The target was ScpB from Spirochaetia, a subunit of the SMC-Scp complex that helps organize bacterial chromosomes. The site lay in the C-terminal part of the chain shown, across a mix of helices and loops.

The target sequence: MESDKSDLKGLVEALLFLSGEPLKLASIAKSVECEKHEARELLDELILDYQEKNGGFVLKEVAGAYLFVTNEKYSEILAKLFKEKKREQLSRSSLDTLAIIAYKQPITLSEIDEIRGVSSRAMVTSLISKKLVKPVGNKEVPGRPALYGTTKDFLLHFGLNKLSDLPTPVEVKELKFENLDDLIENGQE

The starting design, a three-helix minibinder of 65 residues: MSKLLLKIMAAYVYVREKASEGKGDSEEFAEALRELDFLYDEYVNRGSPEELARMLEEFVERFLQ

Co-folded model of the target and the binder:
């Protein structure tokens, strides 16, 4: 049971790099064969190490999962370098459908169709295949249609810790994407 | 990035909420959706974060106030 803390920390770091996808605390702890509280301590140290280094990558925790991401200070430059590559995206119809599910869940397909005014089955199927939406039960009415809701992968995709972090109407109306000075470092005056 | 996408997603919901309140007509609702579609297209095509933020702020003022 005695592990060199430095060796475990390095193993956790390597696991996160090799995985290339978000890993939950419990999964990390199991993989490196340590207790959850030990894994959390190592992860907290790694988060601080990468923050202090302020290099090309940082370690983020989102919805109880951990992943390396590029440092935000390079996002503009990296976007330029890879300008011809589009963001991974949903179709406009799928995003609209996902929004309805996120805010109105649990919800049936027919209820989604009523809100959208058009058939949404293809969009729901696509969202399920992308693991953003899942069945969460059945509505207790004749036919017992499936109810849909969002997944934990949805939370990770949008950088939310929990579903209640979705913007409220007030938060949307108070959008404060300000002038250039807030987005550009040259506003030092 | 995902923060901006999240607010675009929320805007789609709140356009429909406003339409269901009976304010504005079907033309205003359709225009709002077209503006959101354009904004989302710019997001997908890696439009300037500054411009996207400005576009979304203008959208909110025009359609969600």
């Amino acid at each position: 049971m005695e592990s060199d803390k430095s060796d475990l920390k390095g193993l956790v770091e390597a696991l996160l790099f090799l995985s290339g996808e978000p890993l939950k605390l419990a999964s990390i702890a199991k993989s490196v064969e340590c207790e959850k509280h030990e894994a959390r301590e190592l992860l907290d140290e790694l988060i601080l190490d990468y923050q202090e280094k302020n290099g090309g990558f940082v370690l983020k925790e989102v919805a109880g999962a951990y992943l390396f991401v590029t440092n935000e200070k390079y996002s503009e430059i990296l976007a330029k370098l890879f300008k011809e590559k589009k963001r991974e995206q949903l179709s406009r119809s799928s995003l609209d459908t996902l929004a309805i599910i996120a805010y109105k869940q649990p919800i049936t397909l027919s209820e989604i169709d009523e809100i959208r005014g058009v058939s949404s089955r293809a969009m729901v199927t696509s969202l399920i295949s992308k693991k953003l939406v899942k069945p969460v039960g059945n509505k207790e009415v004749p036919g017992r249609p499936a109810l849909y809701g969002t997944t934990k992968d949805f939370l990770l995709h949008f950088g939310l810790n929990k579903l209640s972090d979705l913007p409220t109407p007030v938060e949307v109306k108070e959008l404060k994407f300000e002038n250039l000075d807030d987005l550009i470092e040259n506003g030092q005056e | 990035m995902s923060k901006l996408l999240l607010k675009i997603m929320a805007a789609y919901v709140y356009v429909r909420e406003k339409a269901s309140e009976g304010k504005g007509d079907s033309e205003e609702f359709a225009e709002a959706l077209r503006e959101l579609d354009f904004l989302y297209d710019e997001y997908v095509n890696r439009g300037s974060p500054e411009e996207l933020a400005r576009m979304l702020e203008e959208f909110v003022e025009r359609f969600l106030q």

All structures and binding effects here were computed, not measured in a laboratory. At the outset, the binder's first helix lay against target L95, A99 and F158, its second met target R87 and R92, and its third reached target L175 and F177. Each mutant was built on the best design so far, the incumbent, and compared with it.

For R46G, the prediction was an improvement. In the binder loop after helix 2, arginine had hydrogen-bonded to the backbone of target K85 and rested against R87, which glycine only grazed. Lost contacts hardly explained a gain, but glycine may have eased the turn or removed a positive charge beside a basic stretch of target. This mutant became the incumbent.

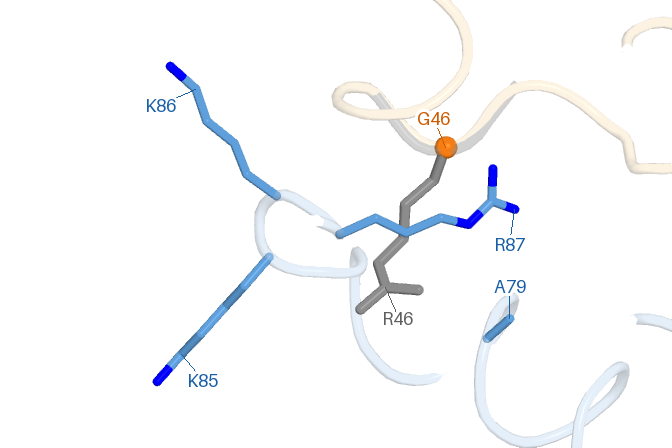
R46G near target K85 and R87, with the old side chain gray, the new one orange and the target's residues blue. These views use one predicted model apiece and draw its polar contacts as dashes; the discussion ignores those that don't recur across predictions.

The R16Y mutant's affinity probably stayed level with the incumbent's. On helix 1, arginine had formed a salt bridge with target D96 but sat near the like charge of R116. Tyrosine hydrogen-bonded to D96 and lay against I100, I115 and R116, perhaps an even trade. The edit was set aside.

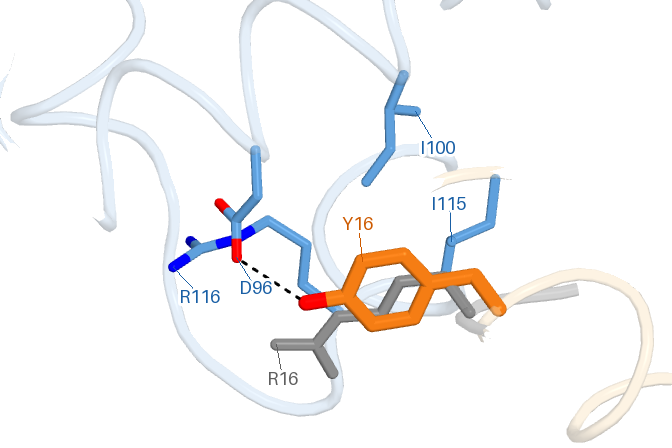
R16Y with target D96, I100, I115 and R116.

Following G46P+E57R, the complex showed impaired binding in the model. Proline leaned on target R87, and arginine on helix 3 met target F177, but binder G47 lost its backbone hydrogen bond to R87. A stiffer loop may have been responsible, though neither edit was tested alone, and both were dropped.

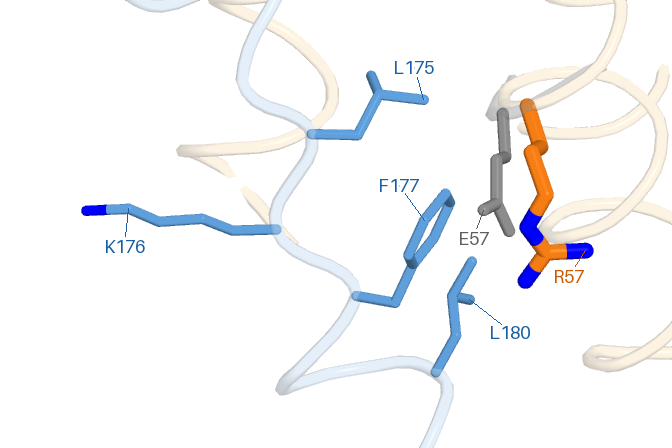
E57R with target L175, K176, F177 and L180.

In K7I+A19R, the binder's predicted hold on the target was stronger. On helix 1, lysine 7 had touched target L183; isoleucine instead met P167 and L175, nonpolar partners suited to a greasy side chain. Position 19 had no lasting target contact before or after, while binder E57 gained a hydrogen bond to the backbone of target F177. Isoleucine seemed the likelier contributor, but was not isolated. Both edits entered the incumbent.

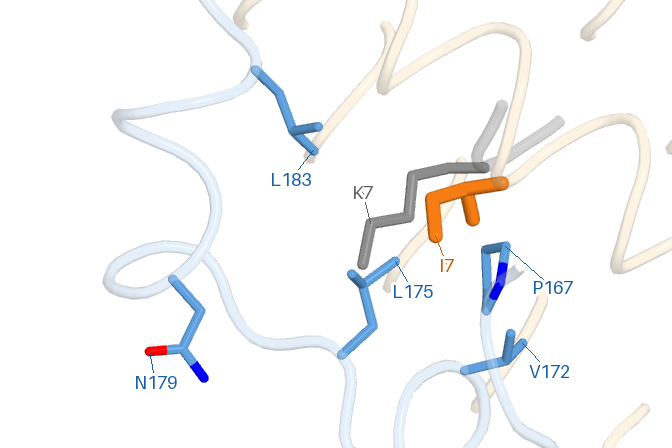
K7I with target P167, L175 and L183.

Predicted affinity for L6I stayed about the same. Both isomers sat against target F158, L160 and P167, so the branching of this helix 1 side chain apparently mattered little. Leucine was retained.

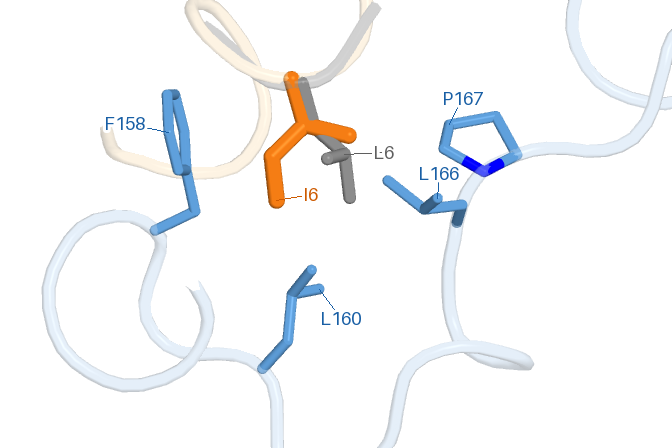
L6I with target F158, L160 and P167.

M9V+V13L+Y40F+A53L was flagged for a large predicted loss of affinity. On helix 1, valine 9 no longer reached target F154 and F158 as methionine had, and leucine 13 traded target A99 for I100. On helix 2, phenylalanine 40 lacked the hydroxyl for tyrosine's hydrogen bond to the backbone of target L90. Leucine 53 met target L180 and I184 in place of F177. The losses at binder positions 9 and 40 were plausible causes, and all four edits were discarded.

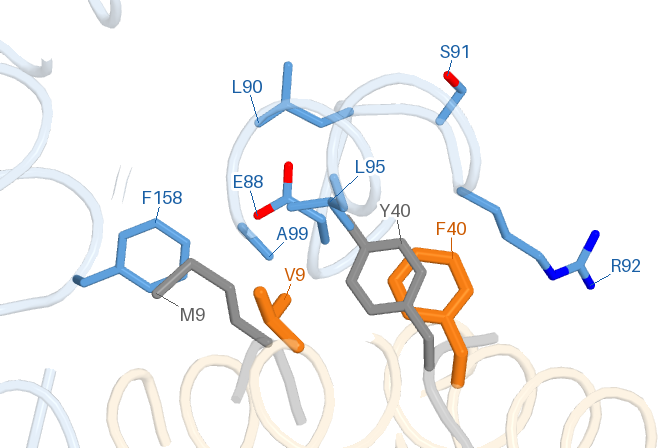
Y40F and M9V with target L90, R92, L95, A99 and F158.

For L6R+Y14A+R16Y+E57V, the computed verdict was an improvement. Arginine 6 stayed against target L160 and P167 and added a hydrogen bond to the backbone of F158, a job suited to its long stem and polar tip. Alanine 14 gave up tyrosine's contacts around target P167 to V172 and touched K173. Tyrosine 16 again swapped the salt bridge with target D96 for a hydrogen bond and broader packing. Valine 57 stayed against target K176 and F177 but lost glutamate's hydrogen bond.

Since R16Y had been neutral on an earlier incumbent, the gain probably came from the other edits or from the combination. All four were carried forward.

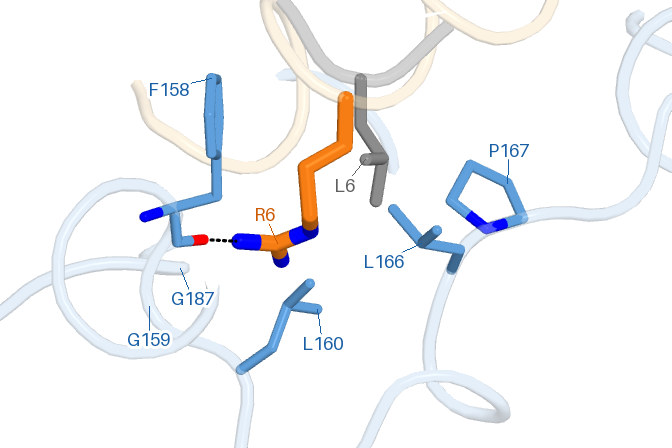
L6R with target F158, L160 and P167.

The affinity of G47A+M55E probably sank below the incumbent's. In the binder loop, alanine lost glycine's backbone hydrogen bond to target R87, while position 55 on helix 3 stayed clear of the target. The loop may have needed glycine's freedom, although an effect of glutamate on the fold could not be excluded. Neither edit was kept.

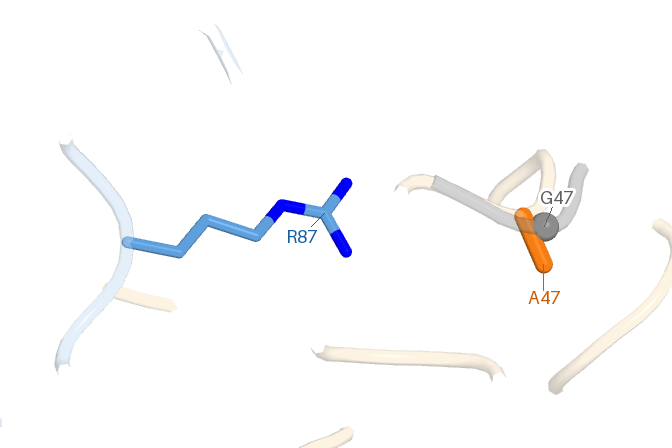
G47A with target R87.

Following K3R+V60S, modelled binding was essentially unchanged. Early in helix 1, arginine preserved lysine's contacts with target D182 and L183 and also reached E185. On helix 3, serine replaced valine's packing against target V172 and K173 with hydrogen bonds to their backbones. The added bonds brought no net benefit, and the incumbent stood.

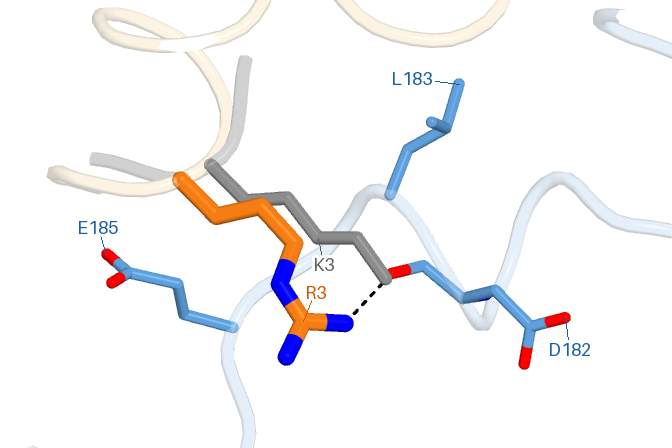
K3R with target D182, L183 and E185.

In I7F+V44E+P49A+V57A, the binder's hold was predicted to be weaker. Phenylalanine 7 added contact with target P167, but glutamate 44 on helix 2 lost valine's light touch on target K85, R87 and E88. On helix 3, alanine 49 no longer brushed target R87, and alanine 57 let go of K176. Binder M1 and Y43 also lost, respectively, packing and a backbone hydrogen bond with target R87. Loosening around that loop may have outweighed the added packing, and the mutant was dropped.

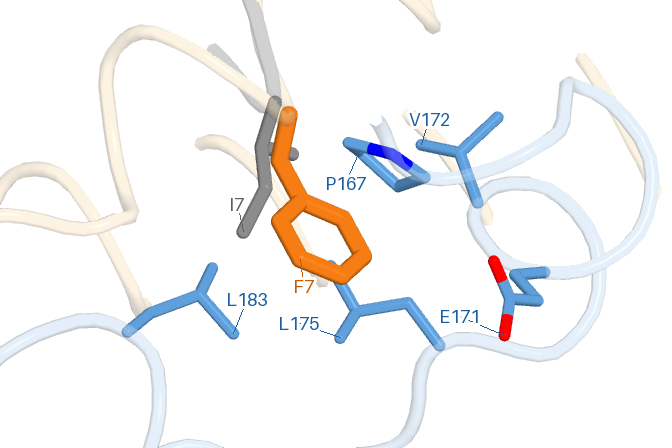
I7F with target P167, V172 and L183.

Predicted affinity for L4I+L5A+I7F+Y43M went down. On helix 1, isoleucine 4 settled against target L183 and phenylalanine 7 spread onto P167, E171 and L175, but alanine 5 fell short of E88 and L95, which leucine had reached. On helix 2, methionine 43 lost tyrosine's grip on target R87 and E88, and binder Y40 lost its hydrogen bond to target L90. Gains on one side apparently failed to cover losses on the other, so none of these edits survived.

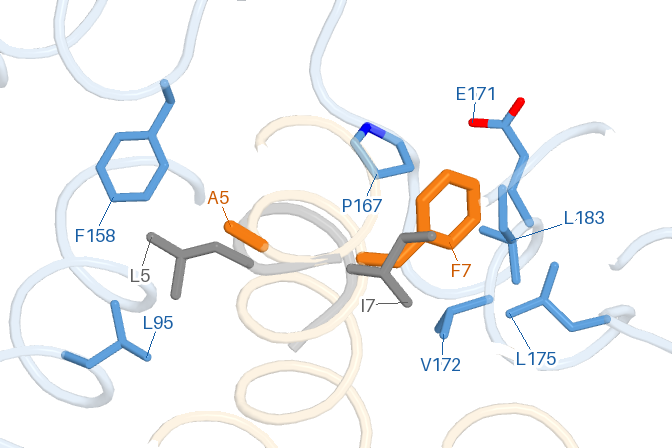
I7F and L5A with target L95, F158, P167, V172 and L183.

E61R was flagged as probably having little effect on affinity. Late in helix 3, glutamate had rested on target F177, whereas arginine found no stable partner. Binder E58 also left F177, suggesting that these contacts were peripheral. The incumbent remained.

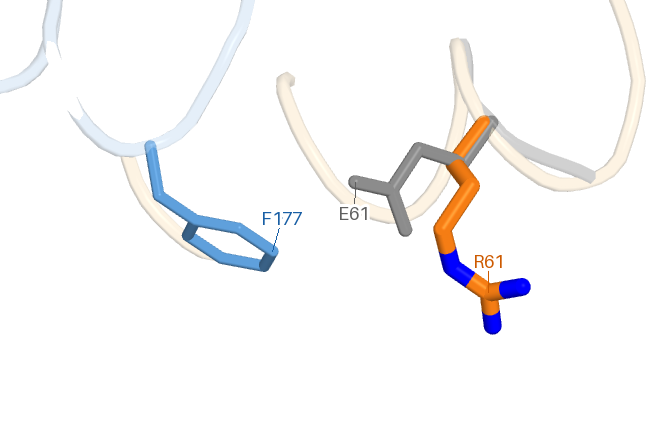
E61R with target F177.

For E50Y+V60I, the prediction was a neutral change. On helix 3, tyrosine added target L180 to glutamate's contact with I184, and isoleucine kept valine's partners, target V172, K173 and L175. Extra bulk here seemed tolerated but unrewarded, and was not adopted.

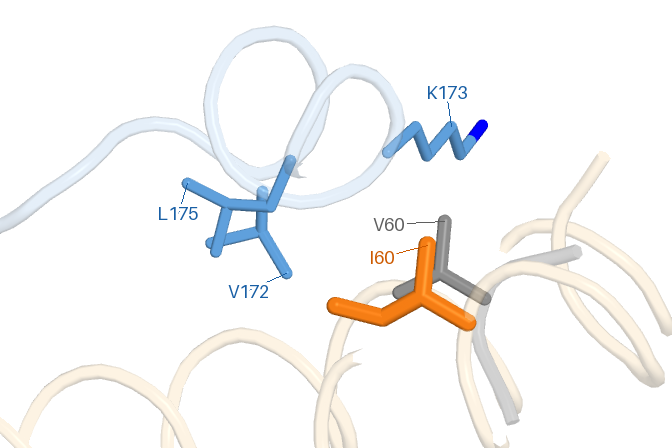
V60I with target V172, K173 and L175.

The V44Q mutant's affinity probably fell below the incumbent's. Valine had only skimmed the target, and glutamine gained a hydrogen bond to the backbone of target L90. Yet binder M1 lost target R87, binder Y40 lost target E88, and binder Y43 lost its backbone bond to R87. The same losses had accompanied V44E, suggesting that a longer polar side chain here displaced the target's loop. Valine stayed.

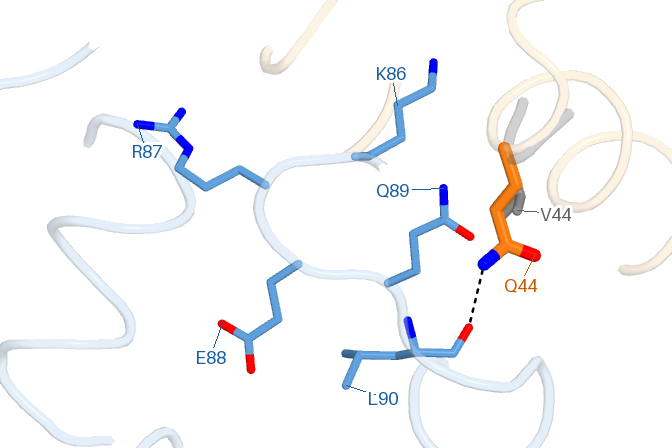
V44Q with target R87, E88 and L90.

Following M1N+M9I+Y16F+Y40W, the complex showed severely impaired binding in the model. At the binder's N-terminus, asparagine touched target E185 instead of R87. Isoleucine 9 missed target F154, and phenylalanine 16 kept its packing but could not hydrogen-bond to target D96. Tryptophan 40 lost the bond to target L90 and contact with E88 and R92. Both steep declines had thus involved replacing binder M9 and Y40, though the blame could not be apportioned. The mutant was rejected.

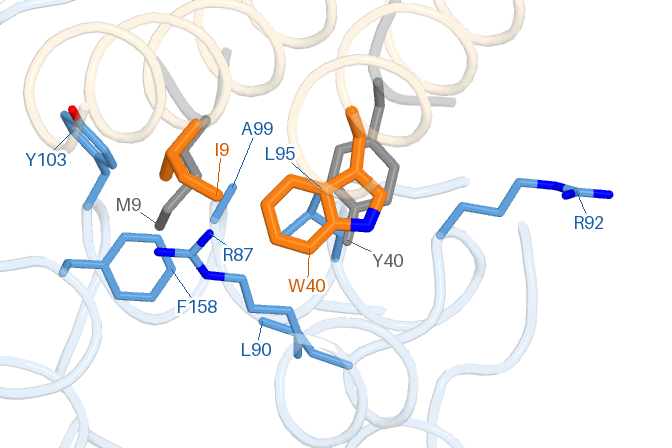
M9I and Y40W with target L90, R92, L95, A99 and F158.

In V60S, the binder's computed hold was about unchanged. Serine again traded packing on target V172 and K173 for hydrogen bonds to their backbones, while binder I7 and A10 lost target V172. The exchange appeared to balance out, and valine was kept.

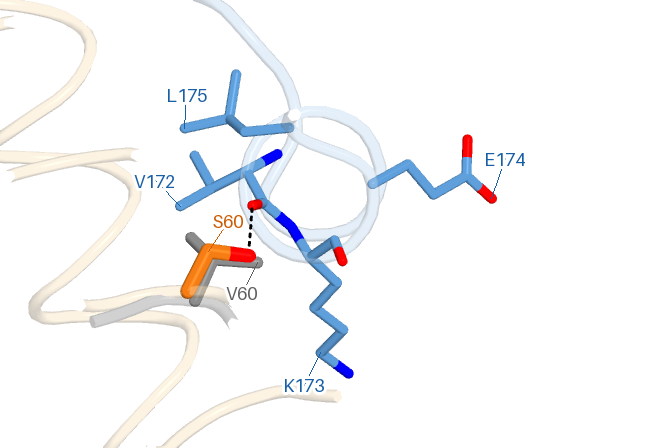
V60S with target V172, K173 and L175.

The best design overall carried L6R+K7I+Y14A+R16Y+A19R+R46G+E57V. It was predicted to bind far better than the start, with a confidently modelled interface.

Its sequence: MSKLLRIIMAAYVAVYEKRSEGKGDSEEFAEALRELDFLYDEYVNGGSPEELARMLVEFVERFLQ

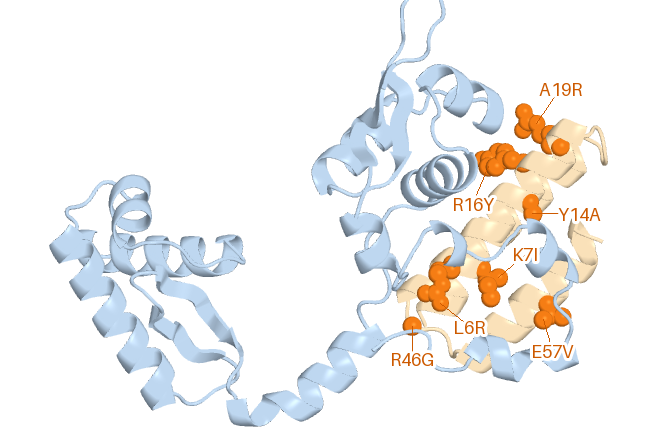
The whole final complex, with the target pale blue, the binder pale orange and the side chains that differ from the start as orange spheres.

So what did this target want? The predictions favored long nonpolar side chains at binder positions 5 and 9: leucine against target L95 and F158, and methionine reaching on to F154. They favored tyrosine at 40, whose hydroxyl could bond to the backbone of target L90. The best design also placed isoleucine 7 on target V172 and L183, arginine 6 at the backbone of F158 and tyrosine 16 beside D96, and kept salt bridges from binder E17 and D41 to target K104 and R92. Most of these preferences rested on grouped edits, and the salt bridges went untested.

The most consistent predicted preference concerned the target loop around R87, which was best served by binder Y43, V44 and glycines at 46 and 47. Every mutant that lost a backbone hydrogen bond to R87 fared worse. The predictions argued against stiffening the binder's loop, putting long polar side chains at 44, or putting β-branched ones at 9. Binder positions 3, 50, 60 and 61 were forgiving, and added contacts there brought no predicted gain.